Biochemist: An arginine on one strand of the target, a DcrB-related protein, meets both a side chain and the backbone of this minibinder.

The target sequence is: MNAIYRMNEGHLVLTGEDWLDCTMQVVRNTRTHTSLVITRAFIPEGRTFDDELAFQWAQVSAQIDNFKQTPPVVLTLPLLPDCPARETAATYLREPHFCCQRQLAVLLPERRLLMLTCTVLNAFSEEDERFWQQVKNTLDRD

The starting binder is: MSLMEQFRELFRKGEAVKFVKLLAEAIEKEELTKEDVEEIELYLPIVLSEIAVNADDDDEEFEFVIGKALELFAVLKLYKNN

Predicted starting complex, target first:
């Protein structure tokens, strides 16, 4: 019934099961300005993983003019082979730049949705592509 | 225009900092319904990403806005049942 809760600065113990983790992560490469945003949600009962993703992505795409998004791709994460995963890529204009994004959605136990959003301005460089592949290759559970 | 129409307009225009400021005001005034919060949460990955990619390394105001946005989004999570 005790869980180790890990932070950047270390860890502590949360006693019991009534704790809601409201955290999100935003990290930014200080040299390239590539960002990675990590968010979480729960999939409501009666909705499939794919239906929830389609709903969420449709809501976002409807609000941004000229938002271009690839169909989601099914993939298997090497360190999470039992967790269904989907990836999509998007581009849209934010003058004077384009925003280019990759989103990875991972279905975790208990209907938990983990979303990783990697964003760059204008285009993914070769370095950005290696970073994104490394994220997919190393994402694991404790 | 309604509050949610204001959020959608700011999101459409890429006014991420203004989006966060409006969110802070709406939370303080307790103007958000559960449905509003659910919609706003769909925009968060992009809003946060746009703040992060556009920040200057020396822009202390932008770093303050990121921290404020994370705080406000944590408050939004408390509006949900889970």

How do they fit together?

Structural biologist: That arginine is R94, which forms a salt bridge with binder E50 and hydrogen bonds with the backbone of binder F11 and R12. The binder's first helix lies against a target helix, its third reaches across the strands, and its fourth covers a loop around target C22 and M24. All structures and outcomes here are computed, not measured. Each trial builds on the reference, the best design so far.

Biochemist: Is combining F11Y, L42V, A52R and L78I likely to hurt the interaction?

Structural biologist: Yes, it is predicted to hurt badly. Tyrosine adds a hydroxyl where binder F11 meets target V60, Q63 and I64, and R52 brings positive charge near target R28. Either could be unfavorable, but no reliable bound structure emerges to show why.

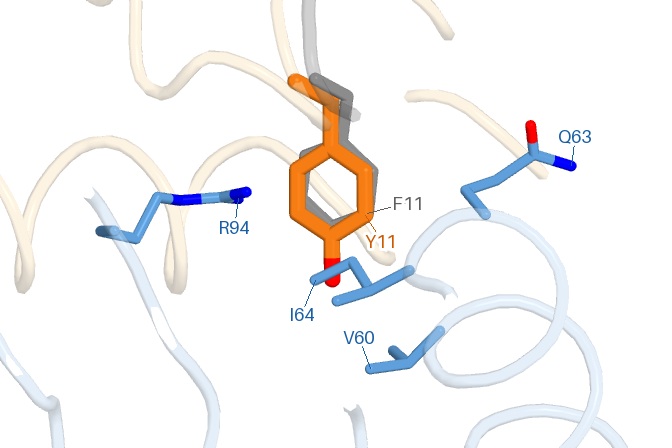
F11Y near target V60, Q63, I64 and R94, with the old side chain gray, the new one orange and target residues blue. The close-ups each come from a single predicted structure, whose polar contacts are dashed; the text follows the consensus of the predictions, so the two can differ.

Biochemist: State how R8N, F11W, E50F and K77W alter the interaction.

Structural biologist: The predicted interaction is greatly diminished, and the binder cannot be placed with confidence. Phenylalanine cannot reproduce E50's salt bridge, and the tryptophans may crowd target I64 and C22, but these possibilities remain entangled.

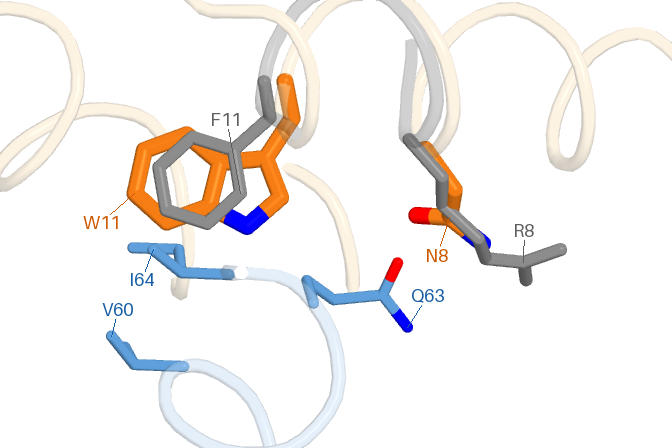
F11W and R8N near target V60, Q63 and I64.

Biochemist: Indicate whether R12V, D57A, L70F and N82L raise, lower or preserve binding.

Structural biologist: They lower predicted binding sharply. Binder V12 keeps the backbone hydrogen bond to target R94, and F70 spreads across target M24, Q25 and V26. However, the binder loop loses D57's salt bridge to target R28, and binder R8 leaves target Q63. Those losses may outweigh the added packing.

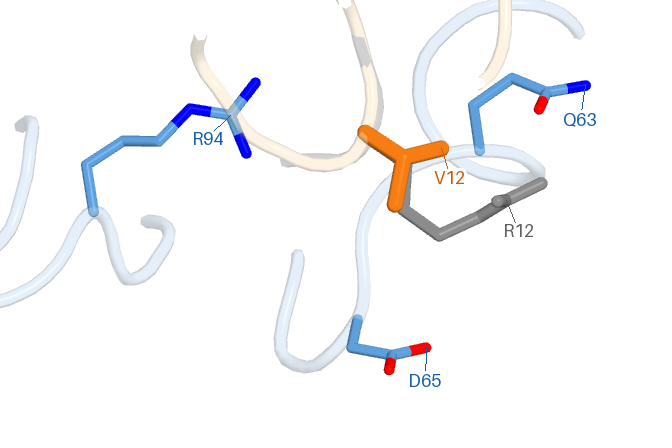
R12V near target Q63, D65 and R94.

Biochemist: Hypothetically, would F11L, L48A, A55M and F73Y make this binder worse or better?

Structural biologist: Better, by prediction, and this becomes the reference. In helix 4, Y73 extends the old contact with target M24 to T23 and T39, threonines that plausibly suit a ring with a polar tip. L11 gives up target V60, A48 only grazes the target, and M55 keeps the backbone bond to target R28. Binder Y43 now reaches target V60, and binder P45 reaches target M24 and T39. The smaller side chains may let the helices settle differently, though no single change can take the credit.

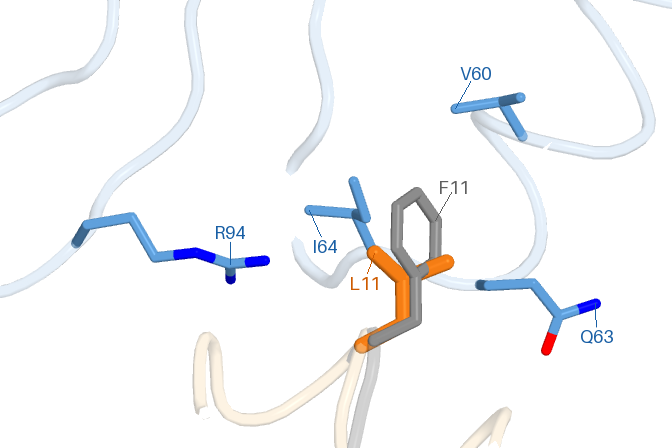
F11L near target V60, Q63, I64 and R94.

Biochemist: Are L42Y, L70E, A74M and N81E likely to hurt?

Structural biologist: No, the predicted interaction stays about the same, so the reference stands. Y42 adds target F55 to its contacts, and E70 hydrogen bonds to the backbone of target V26. Meanwhile E81 loosens from target L20, and binder L78 leaves target C22. Gains and losses may cancel.

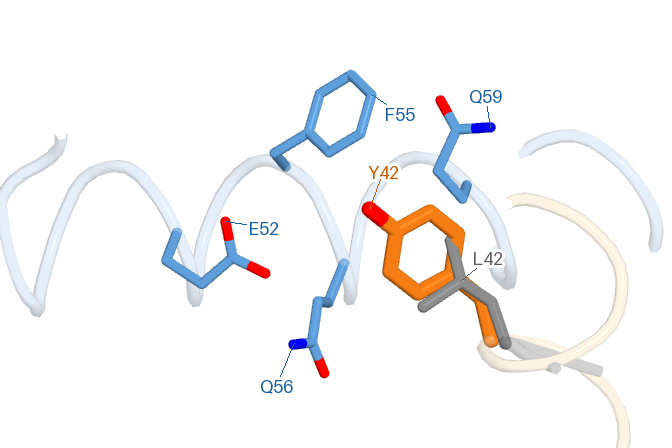
L42Y near target E52, F55, Q56 and Q59.

Biochemist: How do E50Q, A52Y, D57H and N81Y alter the interaction?

Structural biologist: It is predicted to be much weaker, with no dependable bound arrangement. This trial removes the negative charges facing target R94 and R28 and puts a large ring beside the latter. Losing the salt bridges is a plausible cause.

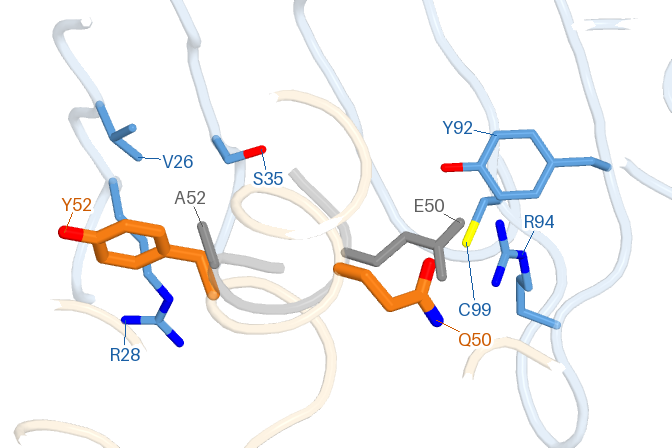
A52Y and E50Q near target V26, R28, S35, Y92, R94 and C99.

Biochemist: Does E50Q with just V53L raise, lower or preserve binding?

Structural biologist: It lowers computed binding greatly. Glutamine resembles glutamate in size but is neutral: Q50 still touches target R94, yet loses the salt bridge and the hydrogen bond to target Y92. L53 adds contacts with target C99 and V120. I suspect the missing charge, although the larger leucine could also displace helix 3.

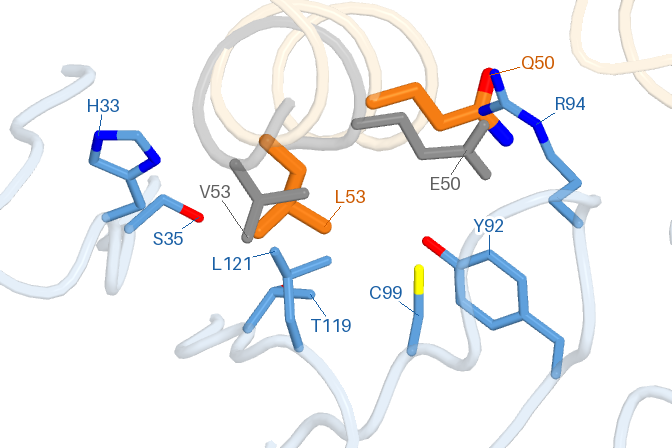
V53L and E50Q near target Y92, R94, C99, T119 and L121.

Biochemist: Would A48L, M55A, V75L and N81K make the binder worse or better?

Structural biologist: Worse, in the prediction. The restored L48 presses against target M24 and V26, but binder P45 loses M24, and K81 gives up the asparagine's contact with target L20. Filling space at position 48 may cost packing elsewhere.

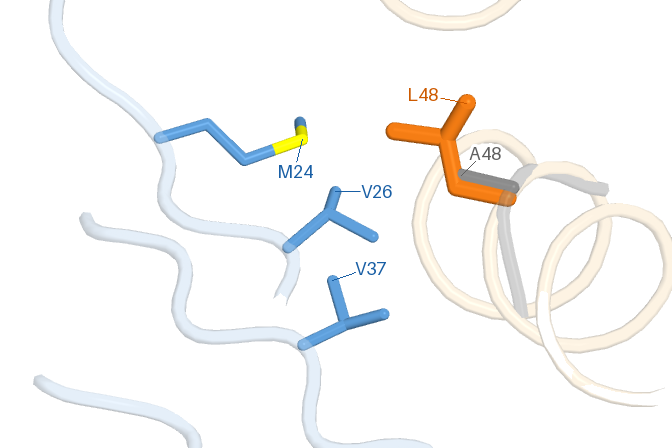
A48L near target M24, V26 and V37.

Biochemist: Are A52E, I66V, Y73H and L78M likely to hurt?

Structural biologist: Yes, they are expected to weaken binding. E52 gains hydrogen bonds to target S35 and the R28 backbone, but helix 4 loses coverage. V66 only brushes target V26, H73 no longer covers target T23 and T39, and M78 scarcely reaches target C22. The new hydrogen bonds, including H73's to the C22 backbone, apparently do not compensate.

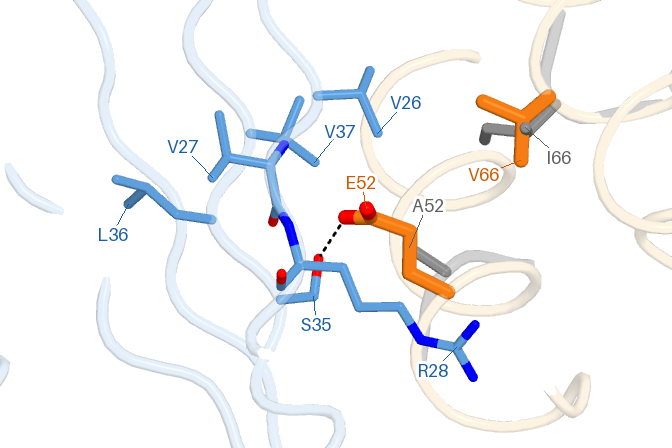
A52E and I66V near target V26, R28, S35 and V37.

Biochemist: State how R12K, G14S, F19L and V75F alter the interaction.

Structural biologist: The predicted interaction is severely diminished, leaving no trustworthy complex. In the reference, binder R12 forms a salt bridge with target D65; lysine keeps the charge but changes its geometry. Binder F19 and V75 have no steady target contact and G14 sits in a loop, so disturbed folding is also possible.

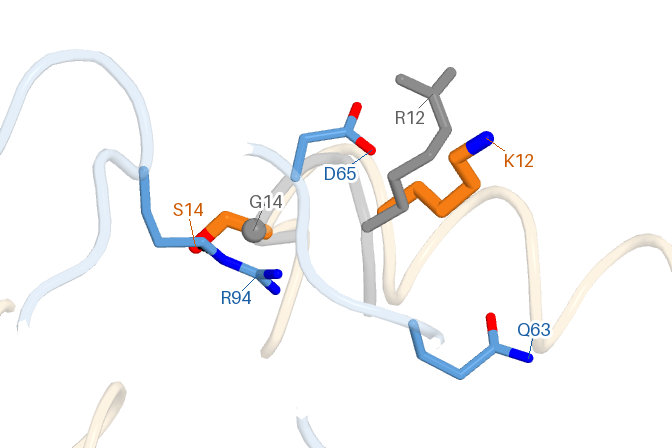
R12K and G14S near target Q63, D65 and R94.

Biochemist: Indicate whether L11F, V53I, M55A and Y73V raise, lower or preserve binding.

Structural biologist: They lower modelled binding. F11 regains target V60, while I53 and A55 keep their predecessors' contacts. V73 retains target M24 but loses T23 and T39, which again suggests that tyrosine's reach matters. Binder R12 also stops packing against target D65, so the cause may be shared.

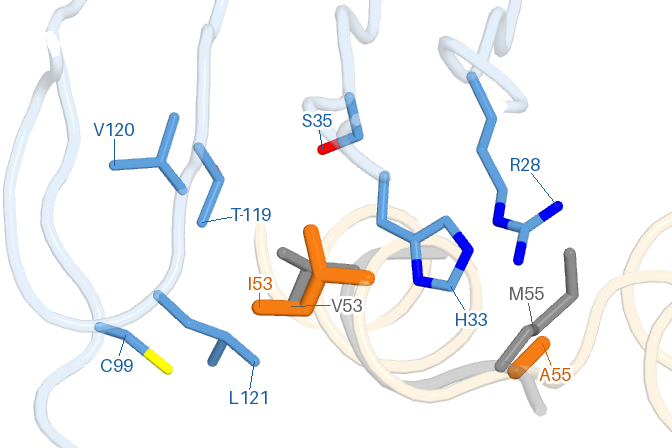
V53I and M55A near target R28, T119 and L121.

Biochemist: Hypothetically, would N54Y and A74I make binding worse or better?

Structural biologist: Worse, as computed. Where the old residues hardly reach the target, Y54 lies against target H97 and L121, and I74 against target C22. Binder I46 loses target Y92, but that also happens in the neutral trial containing L42Y. The contacts do not explain this decline.

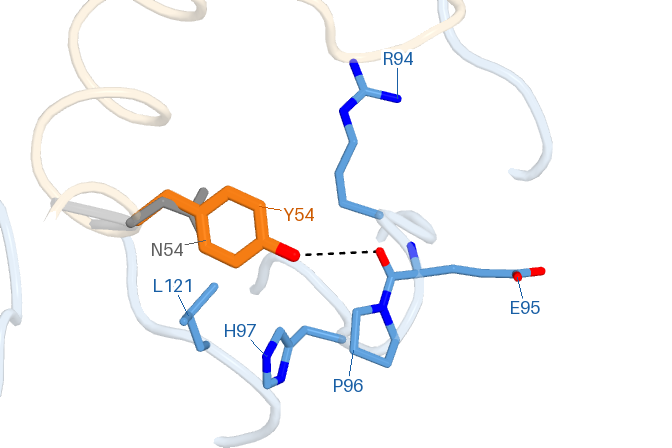
N54Y near target R94, E95, P96, H97 and L121.

Biochemist: Are L11I, E50Q, L70A and L78Y likely to hurt?

Structural biologist: Yes, the predicted loss is large. Q50 again lacks glutamate's bonds to target Y92 and R94. I11 retreats from target Q63 and I64, A70 loses target V26, and Y78 leaves target C22. With every contacting helix loosened, no one change can be blamed.

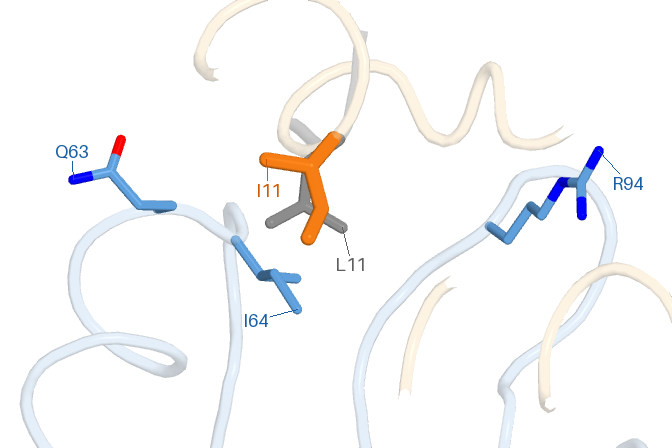
L11I near target Q63, I64 and R94.

Biochemist: How do I40L and L78I alter the interaction?

Structural biologist: The predicted interaction is enhanced, and both changes enter the reference. Position 40 in helix 3 has no steady target contact before or after, and I78 touches target C22 less than leucine does. The contacts offer no explanation, though altered branching might improve the binder's internal packing.

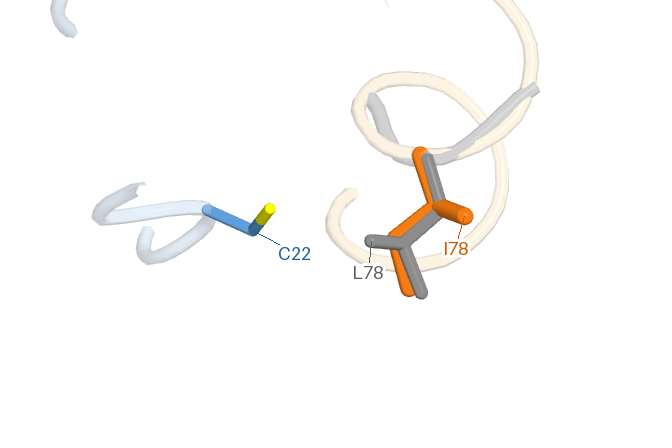
L78I near target C22.

Biochemist: Do I51L, L70K, V75I and Y79I raise, lower or preserve binding?

Structural biologist: They raise predicted binding, and all are carried forward. Of these positions, only 70 steadily touches the target: lysine keeps target V26, presumably through its hydrocarbon stem, and releases target M24. No new contact accounts for the gain, which might arise within the binder.

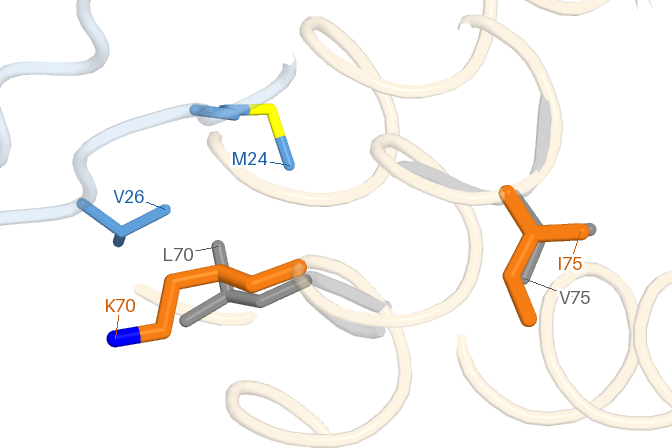
L70K and V75I, shown with target M24 and V26.

Biochemist: Would R8L, E41N, I46M and E50L make the binder worse or better?

Structural biologist: Far worse, by prediction. L8 keeps target Q63, N41 loses a faint contact with target R40, and M46 trades target V60 for I64, Y92 and Q101. L50 still touches Y92 but can form neither glutamate's hydrogen bond nor its salt bridge. Nonpolar packing seems a poor replacement there.

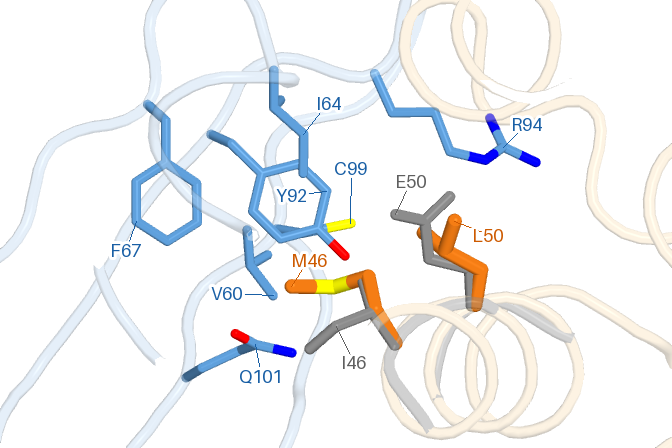
I46M and E50L near target V60, I64, Y92, R94 and Q101.

Biochemist: Are F64Y and I79M likely to hurt?

Structural biologist: No, predicted binding stays about the same, and the reference is kept. Neither helix 4 position steadily contacts the target before or after. Binder I46 gains target Y92 and binder V53 gains target V120, without evident benefit.

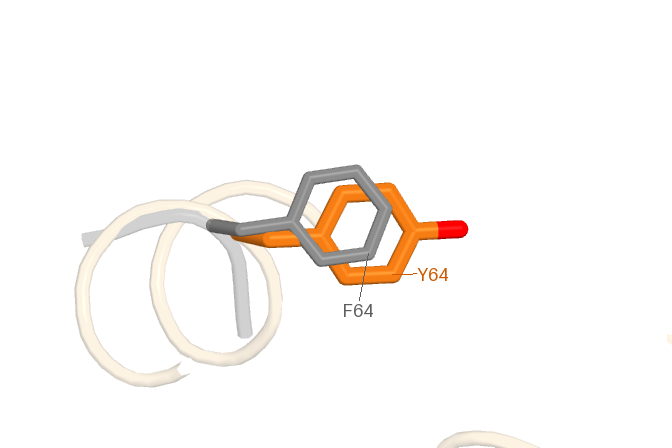
F64Y, with no target residue close enough to be drawn.

Biochemist: Which design is best overall?

Structural biologist: The one carrying F11L, I40L, L48A, I51L, A55M, L70K, F73Y, V75I, L78I and Y79I. It is predicted to bind far better than the start, with a confidently modelled interface.

Its sequence is: MSLMEQFRELLRKGEAVKFVKLLAEAIEKEELTKEDVEELELYLPIVASELAVNMDDDDEEFEFVIGKAKELYAILKIIKNN

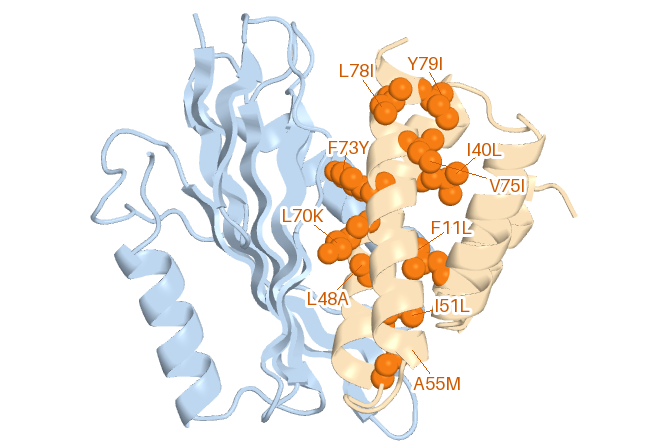
The final complex, with the target pale blue, the binder pale orange and side chains that differ from the start as orange spheres.

Biochemist: What does this target want from a binder?

Structural biologist: The predictions favor complementary charges: binder E50 against target R94 and Y92, binder D57 against target R28, and binder R12 against target D65. Every trial replacing one of these fares far worse, though always alongside other changes, and the evidence is broadest for E50. The binder's backbone also holds those arginines, R94 through positions 11 and 12, and R28 through 52 and 55.

Around these anchors, the favored design uses modest nonpolar side chains: L11 on target Q63 and I64, P45 and a small A48 on target M24, and V53 on target T119 and L121. Binder tyrosines suit the mixed polar and nonpolar patches, Y43 at target V60 and Q63, and Y73 at target T23, M24 and T39. Binder K77 lies along target C22 and bonds to the backbone of target R40.

The predictions argue against neutralizing the acidic anchors, shortening position 73, or adding bulk at 48 and 52 to 54 merely to gain contacts. They also favor some conservative changes away from the interface, although those are supported only as combinations.